# Nanobody substitutions against a PqqD family protein

The target is a PqqD family protein from Eubacteriales: MKYKIKEGFVVRTVAAQTVAVPVGKRTTELHGVITLNESGCILWKALEKGMDIEQLTALLVEQYEVEPDQAKKDVENFLESLREQKVLL

The starting nanobody, numbered sequentially rather than by an antibody scheme: QVQLVESGGGSAQPGGSLRLSCAVSGSLLGLVAMGWFRQAPGKQRELVARIIASTGETNYADSVKGRFTISRDNGWNTVYLQSNSLKPEDSAVYYCNVIKTDKSGLMEVWYWGQGTQVTVSS

Folding the sequences together gives this model.
């Protein structure tokens, strides 16, 4: 199952932190802004294209010295958080 | 999600006081901080006061130190700003702010209220 971020966010990186700001109709679904650390930014950009959990997990494992089970848990938690914020299609 | 509703704004005389309140509803899982920001016309939104959830530490803008006090109830369902010795330069829209980290630790969400106007007469 592939996951994808909805359209309608302006994304900017300032001082090594990435900010995703809802615009248009996303403002009726999210009453705030999302900030992302480096790993979160990697996953966000991958999700703009659409990816499954295995692909997202591989991105974290490839970029960092992290156990695959922990990376998968972080990906699953991240996806759950994005769904809670109504960011995913 | 978290919803924030500010109240307690209004008009004051110089030297007067106002007590701002922010009702916080929704899950507080991952709470990092609660605070108050303000924005005057033509200016950037600026931090006024903040409480760090894990330590209870408070931070204040230099312009309000000794005059404003941030506090909260035991459950973090209400955050207060006691604003004393008000000056015309304190006039602004005051926004409640809640910062939460997510379960993954990869993101934070900054929630904002709609704001409450504070106007101090000159």
């Amino acid at each position: 199952m592939k996951y994808k971020i909805k359209e309608g966010f302006v994304v900017r990186t300032v001082a090594a932190q990435t900010v995703a700001v809802p615009v248009g109709k996303r403002t009726t679904e999210l009453h705030g802004v999302i900030t992302l650390n480096e790993s979160g930014c990697i996953l966000w950009k991958a999700l703009e294209k659409g990816m499954d959990i295995e692909q997202l997990t591989a991105l974290l494992v490839e970029q960092y010295e992290v156990e695959p089970d922990q990376a998968k848990k972080d990906v699953e938690n991240f996806l759950e958080s994005l769904r809670e914020q109504k960011v995913l299609l | 999600q978290v919803q924030l509703v500010e109240s307690g704004g209004g008009s004051a005389q110089p030297g007067g006081s106002l007590r701002l309140s922010c009702a916080v509803s929704g899950s507080l899982l991952g709470l990092v901080a609660m605070g108050w920001f303000r924005q005057a016309p033509g200016k950037q939104r600026e931090l006024v006061a903040r409480i760090i959830a894990s330590t209870g530490e408070t931070n204040y803008a230099d312009s309000v130190k000794g005059r404003f006090t941030i506090s909260r109830d035991n459950g973090w369902n209400t955050v207060y700003l006691q604003s004393n010795s008000l000056k015309p330069e304190d006039s602004a829209v005051y926004y409640c702010n809640v910062i939460k980290t997510d379960k993954s630790g990869l993101m934070e969400v900054w929630y904002w209220g709609q704001g409450t106007q504070v106007t101090v007469s000159s």

Every structure and binding outcome here is a prediction, with no measurement behind it.

## M107E

The binder's M107, in the CDR3 loop, rests against target I34, F78, S81 and L82. Suppose we claim that M107E would impair recognition of the target. True?

True, predicted recognition suffers severely, and the model finds no reliable bound arrangement. The methionine sits in a largely hydrophobic patch, where burying a charged carboxylate is probably too costly.

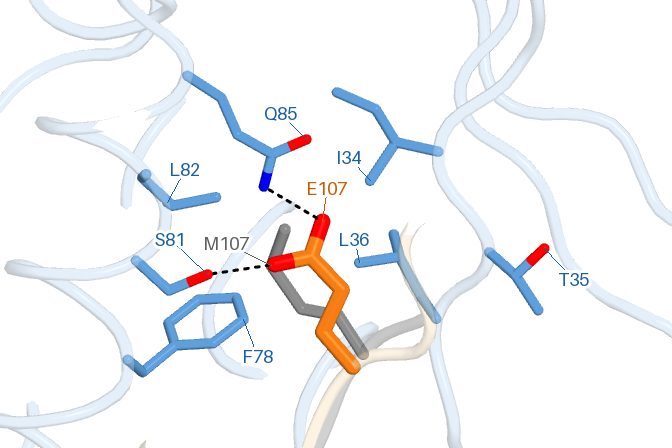
M107E near target I34, F78, S81 and L82, with the old side chain gray, the new one orange and target residues blue. Here and below, any dashes link polar atoms that lie close in one sampled model; the text follows the consensus of the predictions, so the two can differ.

## S104Q

Binder S104 lies against D74, N77 and F78 on a target helix. Does S104Q reduce the binder's predicted affinity?

Yes, sharply. The variant cannot be placed on the target with confidence. The loop may run too close to the helix here to accommodate glutamine's longer side chain.

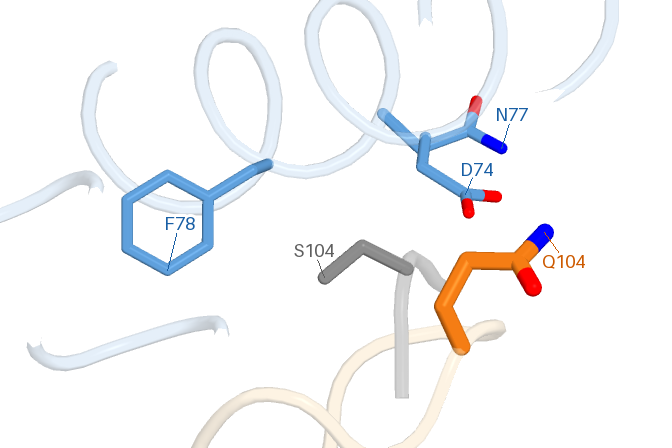
S104Q beside target D74, N77 and F78.

## V109A

Binder V109 touches target Q85. Is the V109A variant going to bind worse?

Yes, far worse by prediction, with no dependable complex. Alanine lacks two of valine's carbons and is less inclined to form a strand, so both packing and loop shape may suffer.

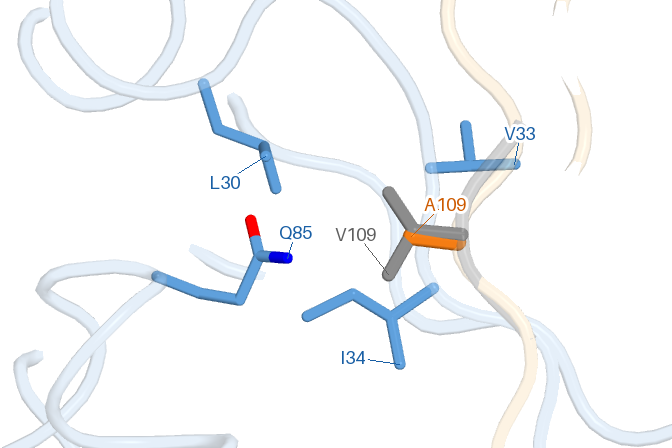
V109A with target L30, V33, I34 and Q85.

## G105Q/L106V

Binder G105 and L106 both hydrogen-bond to target N37 through their backbones, and the leucine also contacts target G40 and F78. Is G105Q/L106V worth pursuing?

No, it is predicted to bind worse. V106 keeps the leucine's contacts and also leans on N37, but Q105 loses its hydrogen bond and only grazes N37. Binder M107 gains target L36, while binder S104 loses F78. Glycine's flexibility or leucine's shape may be missed, but the pair cannot tell us which.

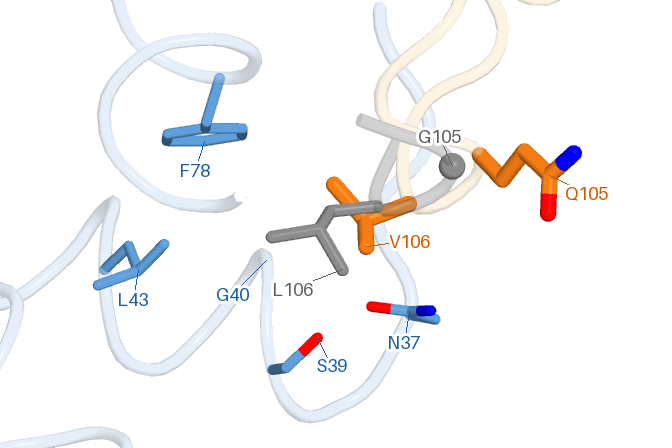
G105Q/L106V near target N37, S39, G40 and F78.

## W110S

Binder W110 forms a backbone hydrogen bond with V33 on a target strand and lays its ring against the same residue. Is W110S an upgrade or a downgrade?

A predicted upgrade, and it becomes the baseline. Serine keeps the backbone bond and gives up the side-chain contact. The backbone pairing seems to be what counts, and the bulky ring may have hindered it.

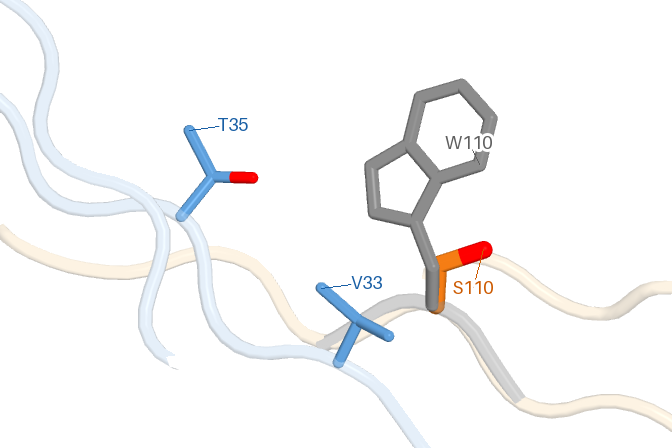
W110S beside target V33 and T35.

## L106D

In this baseline, binder L106 bonds to the backbone of target N37 and contacts target S39 and F78. What is the expected effect of L106D?

It is expected to diminish binding greatly. Yet aspartate keeps the backbone bond, adds hydrogen bonds to N37 and S39, and touches G40 and F78, while binder M107 gains target L36. Those extra bonds probably cannot repay the cost of stripping water from a charge beside an aromatic ring.

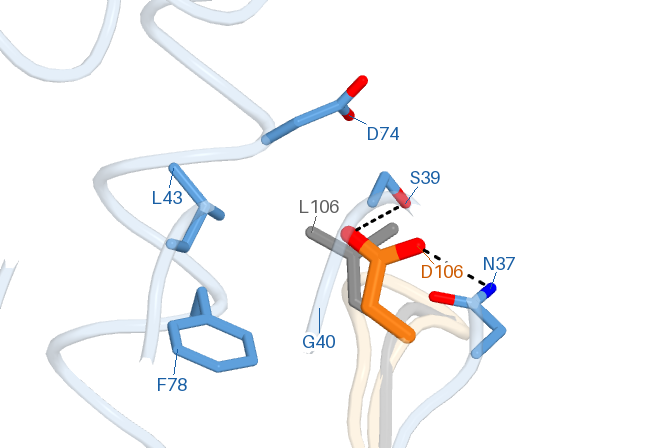
L106D among target N37, S39, G40 and F78.

## S104G

Binder S104 still sits against target D74, N77 and F78. True or false: S104G would impair recognition?

False; predicted recognition stays about steady, and the baseline keeps serine. Glycine only brushes D74 and N77, and binder D102 loses target S81. Meanwhile binder K100 forms a salt bridge with target E84, and binder L106 and Y111 reach target D74 and L30, respectively. These shifts may offset one another, and smallness seems to matter more at 104 than the hydroxyl.

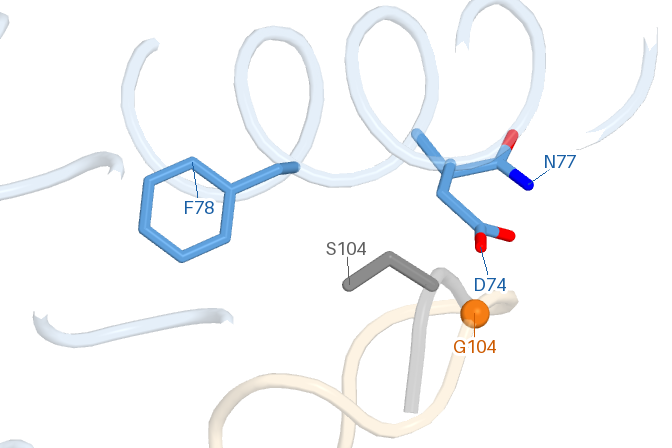
S104G beside target D74, N77 and F78.

## L106S

Binder L106 lies against target S39 and F78, its backbone bonded to N37. Does L106S reduce the modelled affinity?

Yes, drastically, and no trustworthy pose emerges. Serine carries no charge, so its problem is more likely the loss of leucine's hydrophobic bulk against F78.

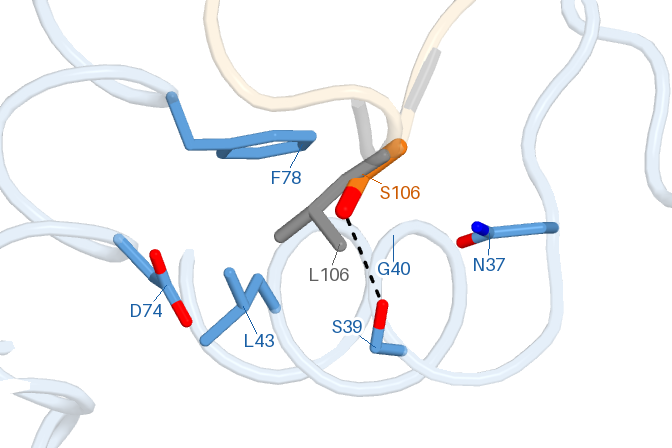
L106S near target N37, S39, G40 and F78.

## K103V

Binder K103 rests on target N77. Will the K103V variant bind worse?

No, about equally in the prediction, and lysine stays in the baseline. Valine also touches N77, although binder S104 loses target D74. This contact apparently needs neither a positive charge nor a long side chain.

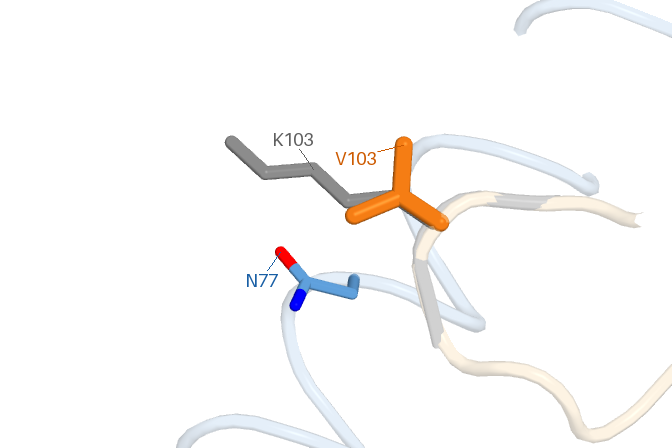
K103V next to target N77.

## Y111H

Binder Y111 hydrogen-bonds to target Q85. Is Y111H worth pursuing for binding?

No, its computed binding is worse. Histidine makes no lasting contact, binder S110 loses its backbone bond to target V33, and binder M107 loses target I34. New contacts from binder R45 and W112 to target H31, and from binder E108 to target T35, do not compensate. Tyrosine's longer reach may help hold this end of the loop in place.

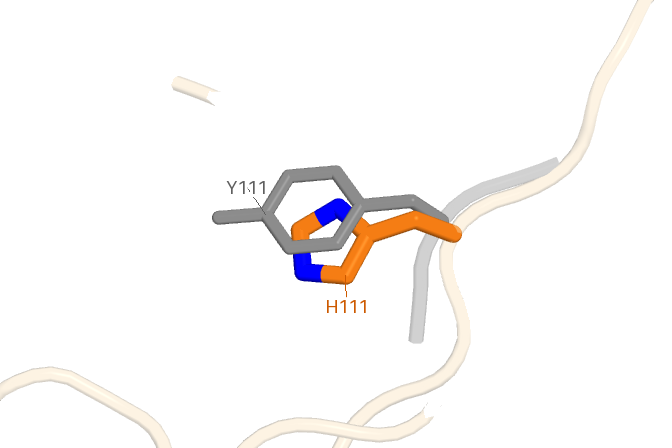
Y111H, with the old binder laid onto the new pose and no target residue close enough to draw.

## E108N

Binder E108 pairs with target T35 through a backbone hydrogen bond. Is E108N an upgrade or a downgrade?

A downgrade, according to the model. Asparagine makes the same bond, so the contacts do not explain the loss. Its weaker preference for strand geometry is one possibility.

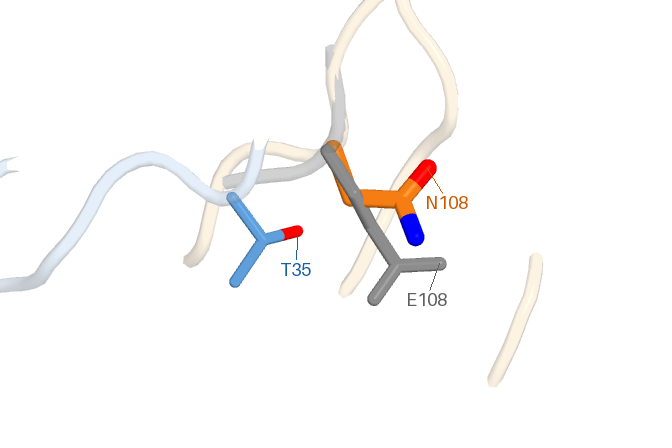
E108N beside target T35.

## E108G/V109A

Next to the bond between binder E108 and target T35, binder V109 now touches both I34 and Q85 on the target. What should we expect from E108G/V109A?

Binding is expected to fall steeply. Glycine keeps the backbone bond and adds another to T35, but alanine loses I34 and scarcely reaches Q85, and binder Y111 loses its bond to Q85. V109A alone was very damaging on the starting design, so it could account for this, leaving glycine's share unknown.

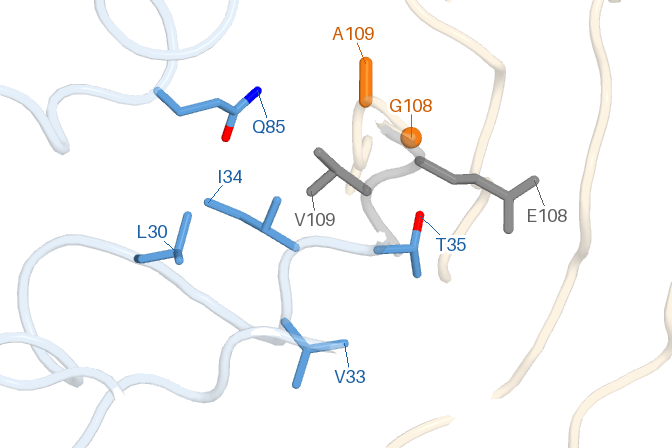
E108G/V109A with target V33, I34, T35 and Q85.

## D102N

Binder D102 nestles against target S81 and hydrogen-bonds to it. D102N would impair recognition: is that true?

True, predicted recognition is impaired. Asparagine bonds to target N77 instead, and binder S104 loses target F78. The carboxylate may be the better partner for the S81 hydroxyl, though S104G gave up that bond at little net cost when other contacts appeared.

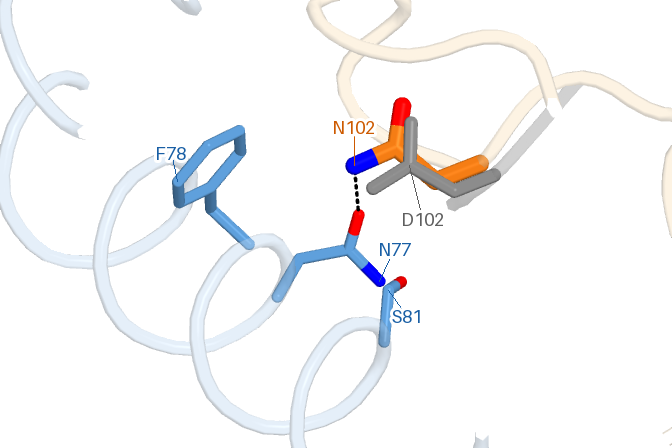
D102N near target N77, F78 and S81.

## L106I

Binder L106 contacts target S39 and F78 and bonds to N37. Does swapping in its isomer, L106I, reduce the computed affinity?

Yes, by a wide margin, leaving no convincing complex. Isoleucine is just as large and hydrophobic but branches nearer the backbone, so shape probably matters too. Valine branches the same way, which may have contributed to the G105Q/L106V result.

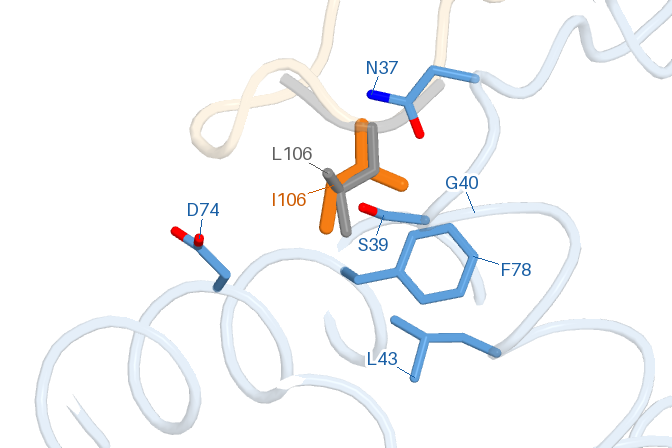
L106I near target N37, S39, G40 and F78.

## D102S/M107S

Binder D102 bonds to target S81, while binder M107 covers target I34, F78, S81 and L82. Is D102S/M107S going to bind worse?

Yes, it is predicted to be much worse, and its placement is uncertain. Serine at 107 would leave the hydrophobic patch largely uncovered, and serine at 102 might not reach S81. Either or both could be responsible.

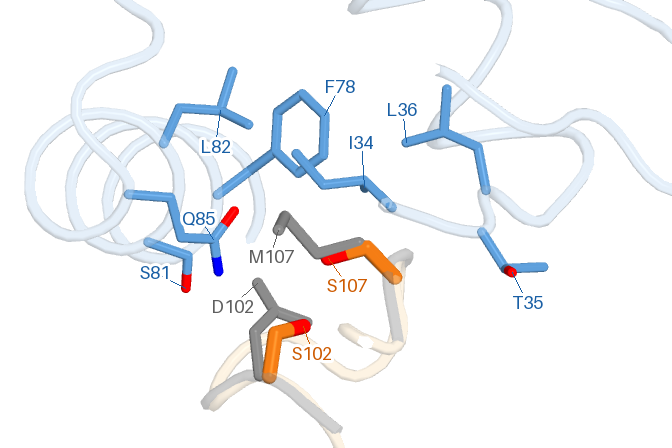
D102S/M107S near target I34, F78, S81 and L82.

## S104E/G105N

Binder S104 meets target D74, N77 and F78, and the backbone of binder G105 bonds to target N37. Is S104E/G105N worth pursuing?

No, predicted binding is far poorer, with no credible docked structure. Glutamate brings bulk and a negative charge near D74, while asparagine may restrict a turn that glycine permits. Their effects cannot be separated here.

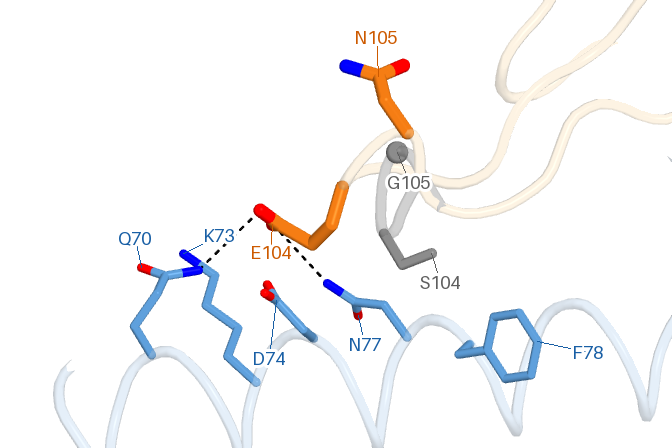
S104E/G105N near target K73, D74, N77 and F78.

## V109I

Binder V109 lies against target I34 and Q85. Would V109I be an upgrade or a downgrade?

The model calls it an upgrade, and it joins S110 in the baseline. Isoleucine touches Q85 but no longer I34 in this structure, so the contacts alone do not explain the gain. Set beside alanine, it suggests that a larger, branched side chain suits this stretch of strand.

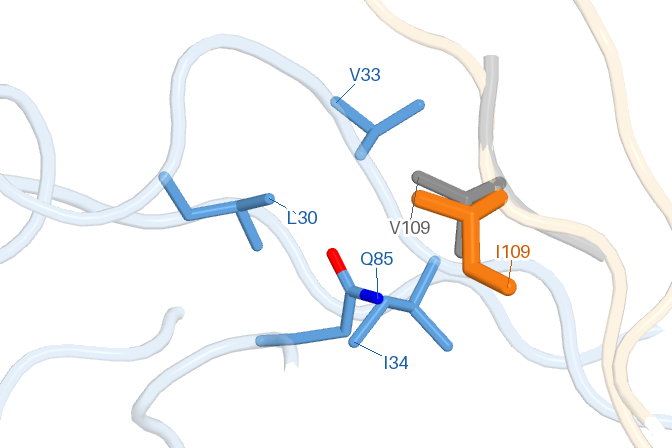
V109I with target L30, V33, I34 and Q85.

## S110W

Binder S110 holds target V33 by its backbone alone. With I109 now next door, what is the expected effect of S110W?

It is expected to weaken binding greatly. Tryptophan keeps the backbone bond and regains its contact with V33, yet again fares worse than serine. The extra contact seems to carry a cost, perhaps crowding, that the contacts themselves do not reveal.

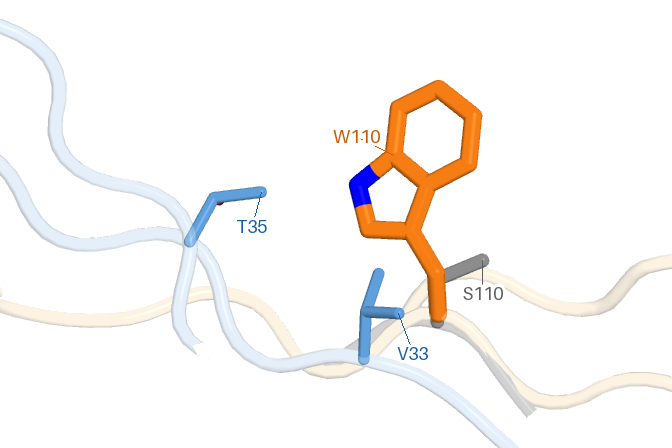
S110W beside target V33 and T35.

## K100R/S110T

Binder K100 has no stable target contact, and binder S110 keeps its backbone bond to target V33. Would it be true to say that K100R/S110T impairs recognition?

Not true; predicted recognition improves, and both substitutions are carried forward. Arginine lightly touches target Q85, threonine keeps the V33 bond, and binder Y111 gains target L30. Threonine's strand preference or arginine's reach could help, but neither is tested alone.

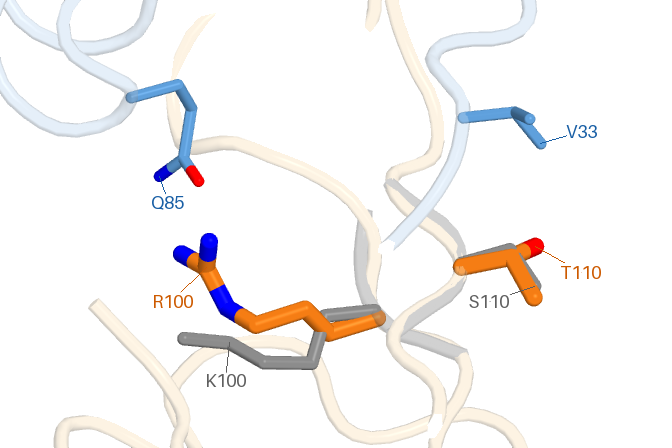
K100R/S110T with target V33 and Q85.

## What the target asks of a binder

The best design carries K100R/V109I/W110T relative to the start. It is predicted to bind far better, with a confidently modelled interface.

Its sequence is: QVQLVESGGGSAQPGGSLRLSCAVSGSLLGLVAMGWFRQAPGKQRELVARIIASTGETNYADSVKGRFTISRDNGWNTVYLQSNSLKPEDSAVYYCNVIRTDKSGLMEITYWGQGTQVTVSS

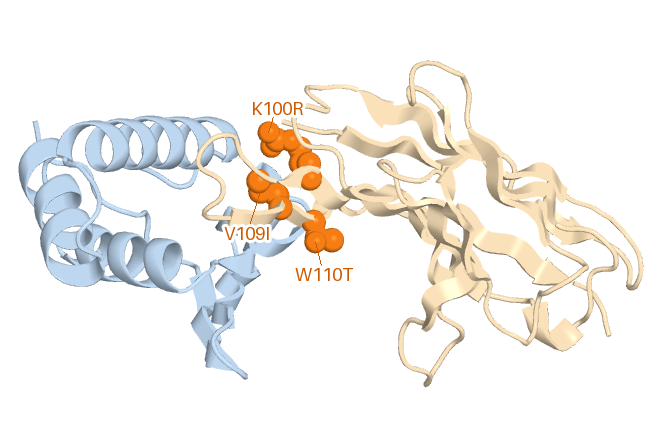
The whole final complex, with the target pale blue, the binder pale orange and side chains that differ from the start as orange spheres.

The predictions favor a CDR3 that runs along the target's strand, with binder L106, E108, T110 and framework W112 bonding backbone to backbone with target N37, T35, V33 and H31. Along it, they favor glutamate over asparagine at 108 and a compact serine or threonine at 110. Position 109 does best with isoleucine, which touches target I34 and Q85 in the final complex.

The hydrophobic center appears to need binder L106 and M107 around target F78, with the methionine also covering I34 and L82. Around it, the models prefer a small residue at binder 104, aspartate at 102 for target S81, and tyrosine at 111 for target Q85 and L30. Binder G105 and R100 are reasonable to keep, though neither is examined in isolation, while 103 accepts lysine or valine.

The predictions argue against acidic or small polar residues at binder 106 and 107, isoleucine at 106, long side chains at 104, alanine at 109 and tryptophan at 110. On this target, they reward side chains that fit more than side chains that merely add contacts.